Our target was a DUF2695 domain-containing protein from Planctomycetota, possibly just one domain of it: MSDPKADARAKLGLSADQFKSLRAFLDGSSFKIKPVCDHSHTRTEEWAGRMGLDMEALVDVLKSMGGACDCKVLAQVTPDKFGW

Our starting binder was an antibody Fv: VH: EVQLQQSGPELVQPGASVKISCKTSGYSFNLSILHWVKQSHGKSLEWIGGIKPGKGKTSYKQSFKDKATLTVDKSSSTAYMELNSLTSEDSAVYYCATHYGRYWGQGTLVTVSA VL: DILLTQSPAILSVSPGERVSFSCRASQSVSDYLHWFQQRINGSPRLLIEYATDLASGIPSRFSGSGSGTDFTLTINSVESEDIADYYCQQIKSKHPTFGSGTKLEIK

The site combined target L12, G13 and L14 with a helix, loop and helix running from G49 to D60. I number each chain sequentially. VH L31 lay against target G13, L14, A57 and L58, while VH I33, K52 and Y100 met the target's G52 to D54 loop. VL D31, Y32 and Y50 gathered around target R50. Every structure and outcome here came from computation, and none from experiment.

We began with N to F at position 30 of VH, where the asparagine only grazed target D54 and A57. The complex was predicted to form about as readily as before. The phenylalanine grazed the same residues, so its ring apparently found nothing to grip, and the starting design stayed.

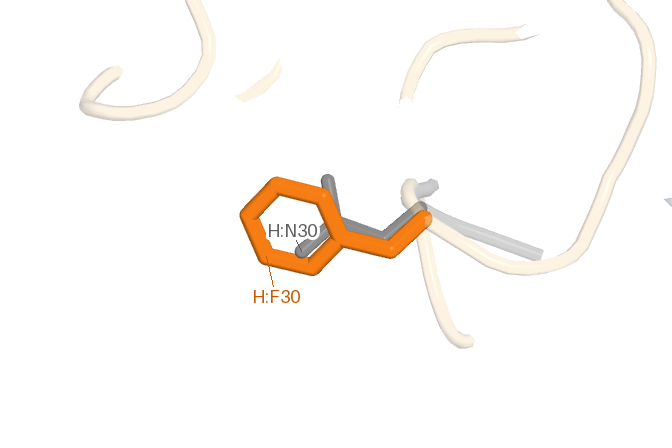
VH N to F at position 30, with the old side chain gray and the new one orange; target residues, blue in these close-ups, are too distant to appear here. Throughout, dashed lines are the polar contacts of just the one model drawn; a bond that most other predictions lack is treated as absent in the text.

Next came K to T at position 57 of VH, a lysine with no lasting target contact. The predicted binding outlook was neutral. Threonine made no lasting contact either, which probably explains the indifference, and we kept the lysine.

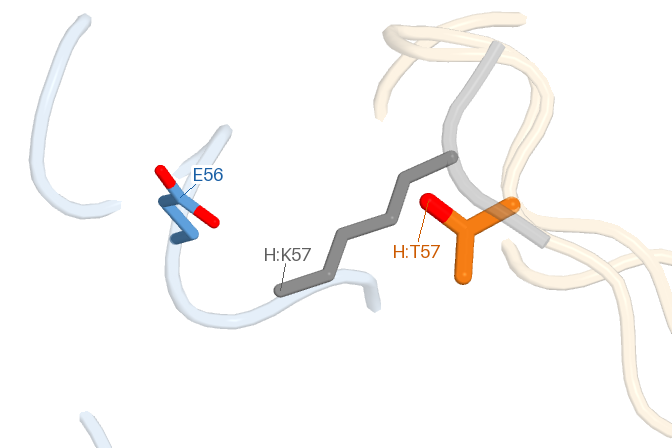
VH K to T at position 57, with target E56.

Then came L to G at position 31 of VH. Besides its nonpolar contacts, this leucine formed a backbone-to-backbone hydrogen bond with target D54. Predicted engagement with the target faded, and no reliable pose emerged. Glycine has no side chain to cover a hydrophobic patch, so the mutation likely removed an anchor.

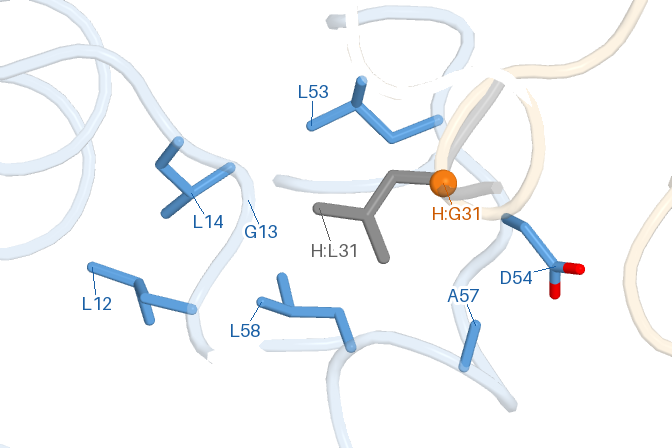
VH L to G at position 31, with target residues including G13, L14, D54, A57 and L58.

The following candidate had Y to R at position 50 of VL. The tyrosine rested against target R50 and hydrogen-bonded to its backbone. The calculation placed this candidate below the best design so far, without a trustworthy pose. A positive charge beside the target's own arginine may have been repelled.

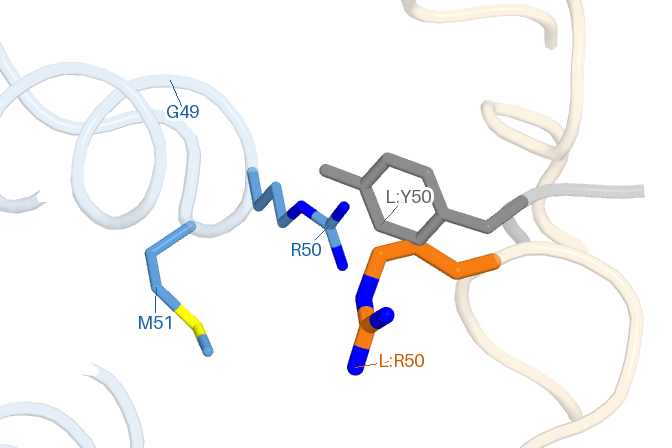
VL Y to R at position 50, with target G49, R50 and M51.

We then paired S to R at position 28 of VH, which lay against target G13, with Y to A at that same VL position 50. Modelled binding moved neither up nor down appreciably, and the pair was not kept. The new arginine retained G13 and hydrogen-bonded to the backbone of target K11 and L12, while the alanine scarcely reached target R50. A gain may have offset a loss, or neither mattered much.

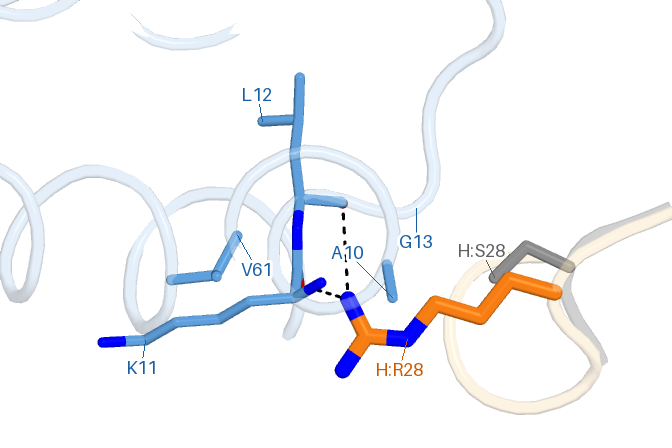
VH S to R at position 28, with target residues including K11, L12 and G13.

Next was I to E at position 33 of VH, where the isoleucine pressed against target L53 and D54. This was predicted to leave the binder holding less tightly, and its placement became uncertain. Glutamate plausibly suited neither neighbor, offering a charge to the leucine and a like charge to the aspartate.

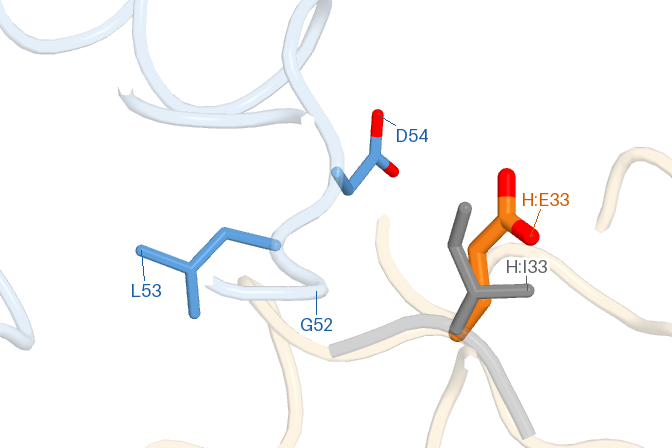
VH I to E at position 33, with target G52, L53 and D54.

Another candidate had S to E at position 28 of VH, the serine beside target G13. The complex was expected to form less readily, and no dependable pose was found. Arginine had been tolerated here as part of a pair, so size alone seemed an unlikely cause. A carboxylate may sit badly near backbone carbonyl oxygens, to which arginine can donate hydrogen bonds.

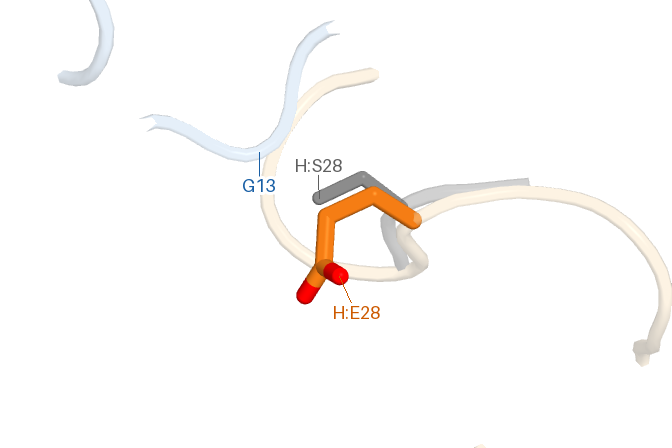
VH S to E at position 28, laid onto the earlier design's pose, with target G13.

In VL, we combined D to G at position 31 with Y to M at position 32. The aspartate formed a salt bridge with target R50, and the tyrosine leaned on that same arginine. The computed outlook was negative, with no convincing pose. Disturbing both partners of R50 may have loosened this side of the interface, though I cannot apportion the blame.

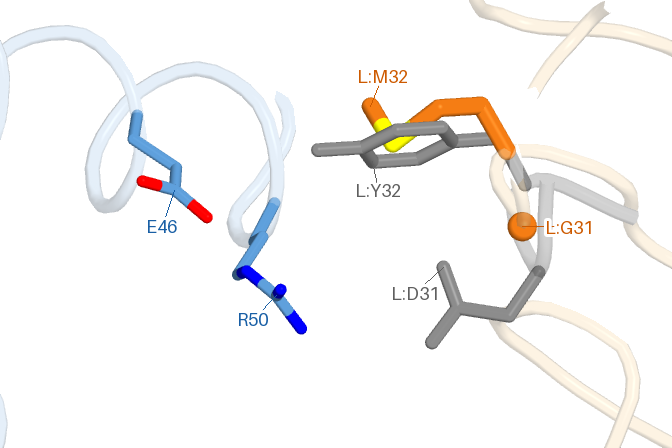
VL D to G at position 31 and Y to M at position 32, with target E46 and R50.

We moved to H to Q at position 99 of VH, in CDR-H3, where the histidine brushed target M51, G52 and L53. Predicted engagement intensified greatly, and this became the best design so far.

The glutamine settled against target G52, and the interface shifted around it. VH K55 and K57 engaged target E56, and VH Y100 hydrogen-bonded to the backbone of target G49. Meanwhile, target R50 lost its salt bridge with VL D31, its packing with VL Y32 and its hydrogen bond with VL Y50. A flexible amide perhaps fitted this loop better than a rigid ring, letting the binder reseat itself.

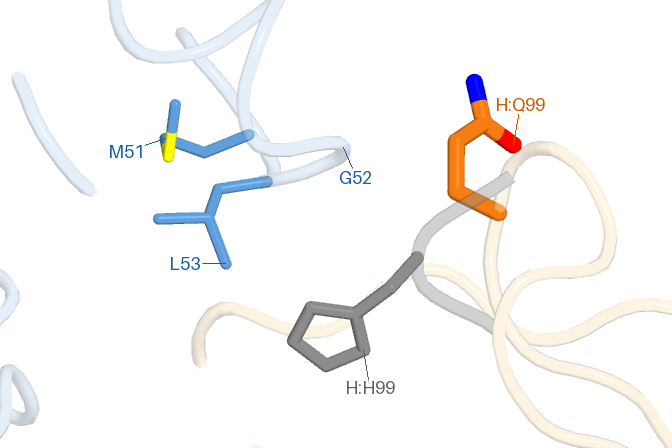
VH H to Q at position 99, with target M51, G52 and L53.

On that background came two VH mutations, L to W at position 31 and K to Y at position 55. The leucine still occupied its nonpolar patch, and the lysine formed salt bridges with target E56 and D60. The prediction put the pair far below the best design so far, with no credible pose. Tryptophan may have been too bulky, and tyrosine could not replace the lysine's charge; either could have been responsible.

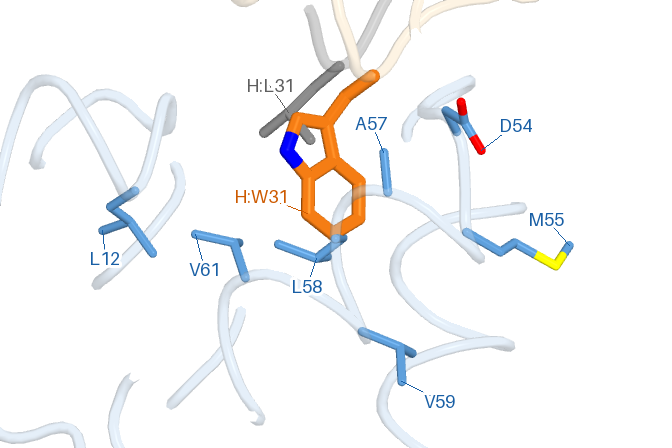
VH L to W at position 31, laid onto the earlier design's pose, with target residues including L12, D54, A57 and L58.

Next we joined S to G at position 28 of VH with Y to H at position 32 of VL. The serine now touched target G13 and shared a backbone hydrogen bond with it, while the tyrosine had no regular partner. Modelled binding moved upward, and both mutations were carried forward. Yet the glycine only skimmed G13, the histidine made no stable contact, and VH K55 stopped packing against target E56. These contacts did not explain the gain.

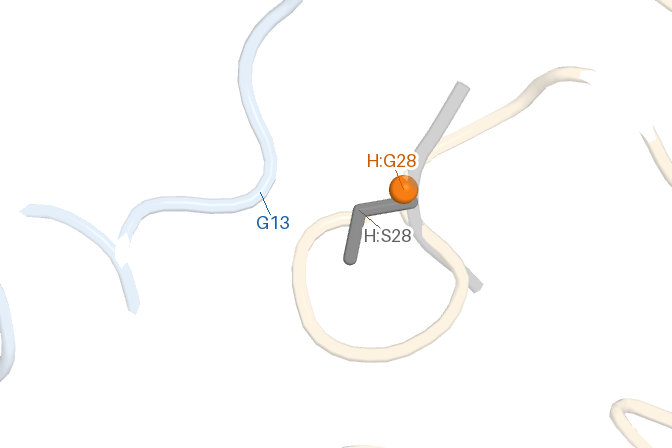
VH S to G at position 28, with target G13.

Then, in VH, came G to S at position 28, which lightly touched target G13, and Q to N at position 99, which sat against target G52. The pair was predicted to bind less tightly and was dropped. The serine remained marginal, and the asparagine only brushed target M51, G52 and L53. VH Y100 lost its hydrogen bond to target G49, although VL Y50 regained one to the backbone of target R50. The shorter amide may have lacked reach, but the serine could also have contributed.

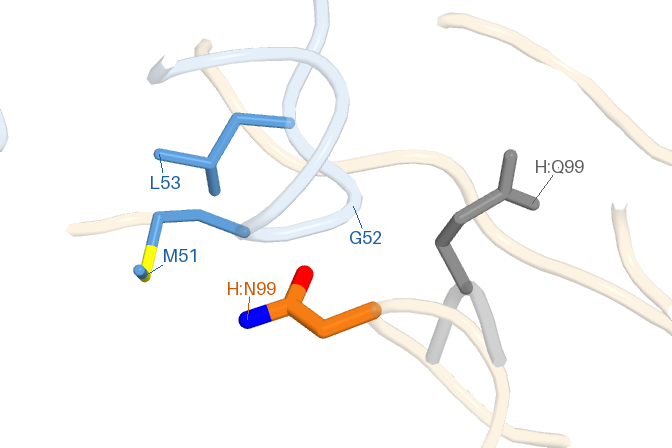
VH Q to N at position 99, with target M51, G52 and L53.

The next candidate combined G to A at position 54 and Y to N at position 100, both in VH. The glycine had no persistent contact, whereas the tyrosine lay against target R50 and G52 and bonded to the backbone of G49. The complex was predicted to form more readily, making this the best design so far.

The alanine just reached target D54 and A57, and the asparagine skimmed target M51 and G52. VL Y50 now supplied a hydrogen bond to the backbone of target G49. Removing the large ring may have let VL approach differently, though neither mutation was tested alone.

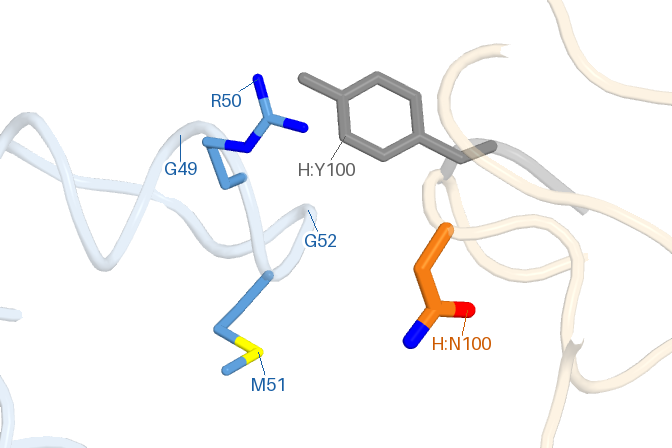
VH Y to N at position 100, with target G49, R50, M51 and G52.

We returned to VH with N to I at position 30, where the asparagine still grazed target D54 and A57. The predicted outlook was negative, and the isoleucine had no lasting contact. Phenylalanine had been tolerated on the starting background, so hydrophobicity alone was a poor explanation. Isoleucine's branching near the backbone may have strained the loop.

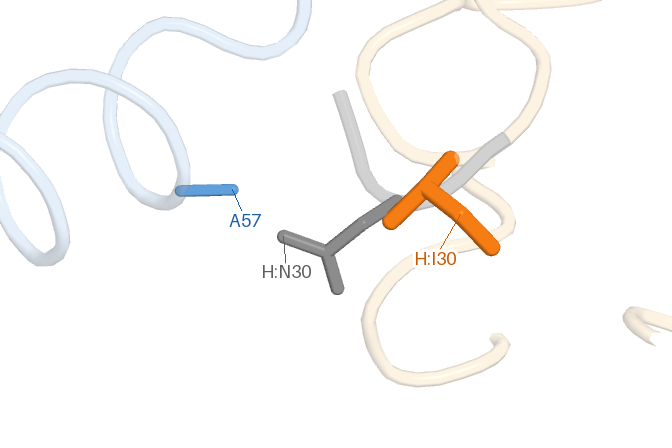
VH N to I at position 30, with target A57.

Then came L to I at position 34 of VH and S to G at position 30 of VL, neither in regular contact with the target. Computed engagement remained about steady, and neither mutation was kept. Both new residues stayed out of contact too. VH Q99 shifted from target G52 to L53, and VH N100 bonded to the backbone of target R50, evidently without net benefit.

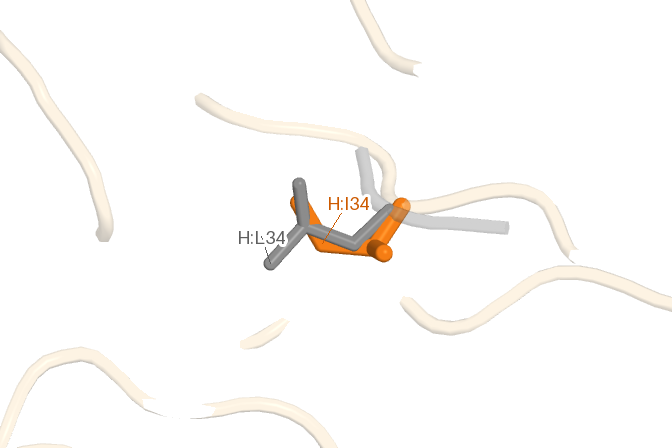
VH L to I at position 34, with no target residue near enough to draw.

Another VH pair was L to Y at position 31, on the nonpolar patch, and N to L at position 100, at the fringe of target M51 and G52. The model placed it far below the best design so far.

Even so, the tyrosine kept the leucine's contacts, reached target L12, L53 and V61, and hydrogen-bonded to the backbone of L12. The new leucine lay against target G52, and VH R102 bonded to the backbone of target R50, while VL Y50 lost its bond to target G49. A broader footprint did not mean better predicted binding. Crowding at position 31 would fit the tryptophan result, but both aromatics came with a second mutation.

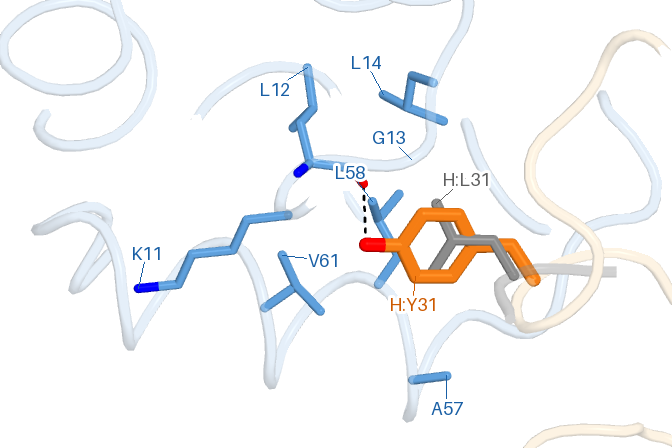
VH L to Y at position 31, with target residues including L12, G13, L14, A57, L58 and V61.

Next was S to L at position 32 of VH, a serine in glancing contact with target D54. Modelled binding stayed about level, and we kept the serine. The leucine touched D54 just as lightly, suggesting that its extra bulk lay away from the interface.

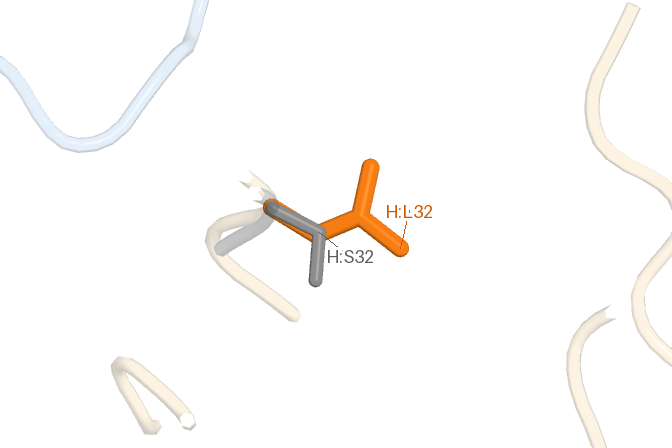
VH S to L at position 32, with no target residue near enough to draw.

We also tried Y to V at position 27 of VH, where the tyrosine scarcely met target L53. The binder was predicted to hold the target more tightly, and the mutation was kept. Valine itself made no lasting contact, but VH Q99 moved from target G52 to L53, and VH N100 hydrogen-bonded to the backbone of target G49 and R50. The smaller side chain may have let CDR-H3 settle, although a similar shift had earlier brought no gain.

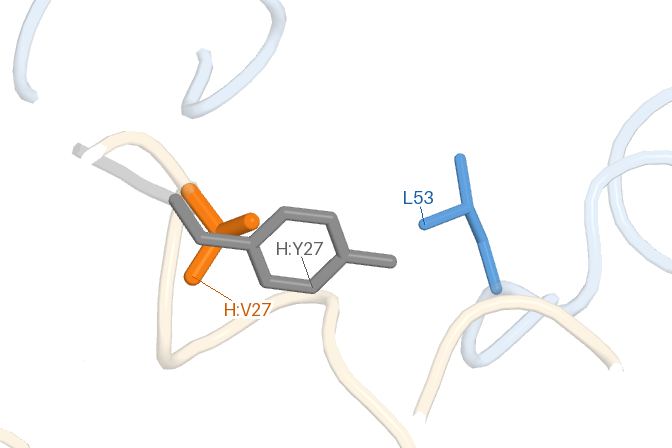
VH Y to V at position 27, with target L53.

That candidate was the best overall, with a confidently modelled interface and far better predicted binding than the start. It carried V27, G28, A54, Q99 and N100 in VH, and H32 in VL: VH: EVQLQQSGPELVQPGASVKISCKTSGVGFNLSILHWVKQSHGKSLEWIGGIKPAKGKTSYKQSFKDKATLTVDKSSSTAYMELNSLTSEDSAVYYCATQNGRYWGQGTLVTVSA VL: DILLTQSPAILSVSPGERVSFSCRASQSVSDHLHWFQQRINGSPRLLIEYATDLASGIPSRFSGSGSGTDFTLTINSVESEDIADYYCQQIKSKHPTFGSGTKLEIK

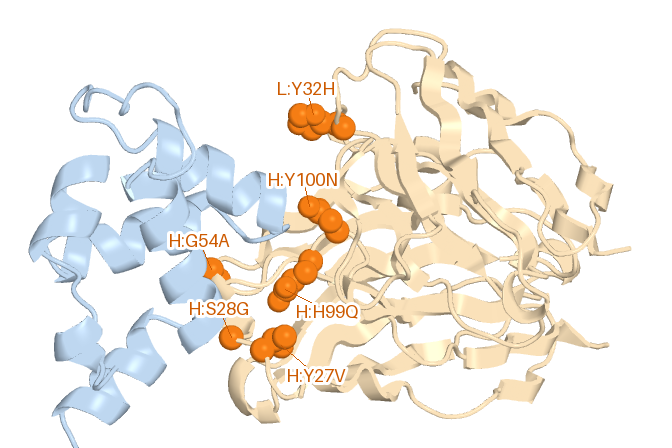
The whole final complex, with the target pale blue, the binder pale orange and side chains that differ from the start as orange spheres.

So what did this target want? The predictions favored a medium-sized hydrophobic anchor, VH L31, against target G13, L14, A57 and L58, with VH I33 covering L53 and D54. They favored neutral amides in CDR-H3: VH Q99, the largest gain traced to one mutation, against target L53, and VH N100, which joined VH R102 in bonding to the target backbone between G49 and M51.

Complementary charges flanked that core in the final model. VH K52 lay against target D54, and VH K55 paired with target E56. Target R50 was held by VL Y50 and by salt bridges from VL D53 and, once again, VL D31.

At the edge, the predictions favored valine at VH 27 and, less certainly, glycine at VH 28. They argued against glycine at VH 31, glutamate at VH 28 or 33, isoleucine at VH 30 and arginine at VL 50. More tentatively, they also disfavored large aromatics at VH 31 and shortening VH Q99.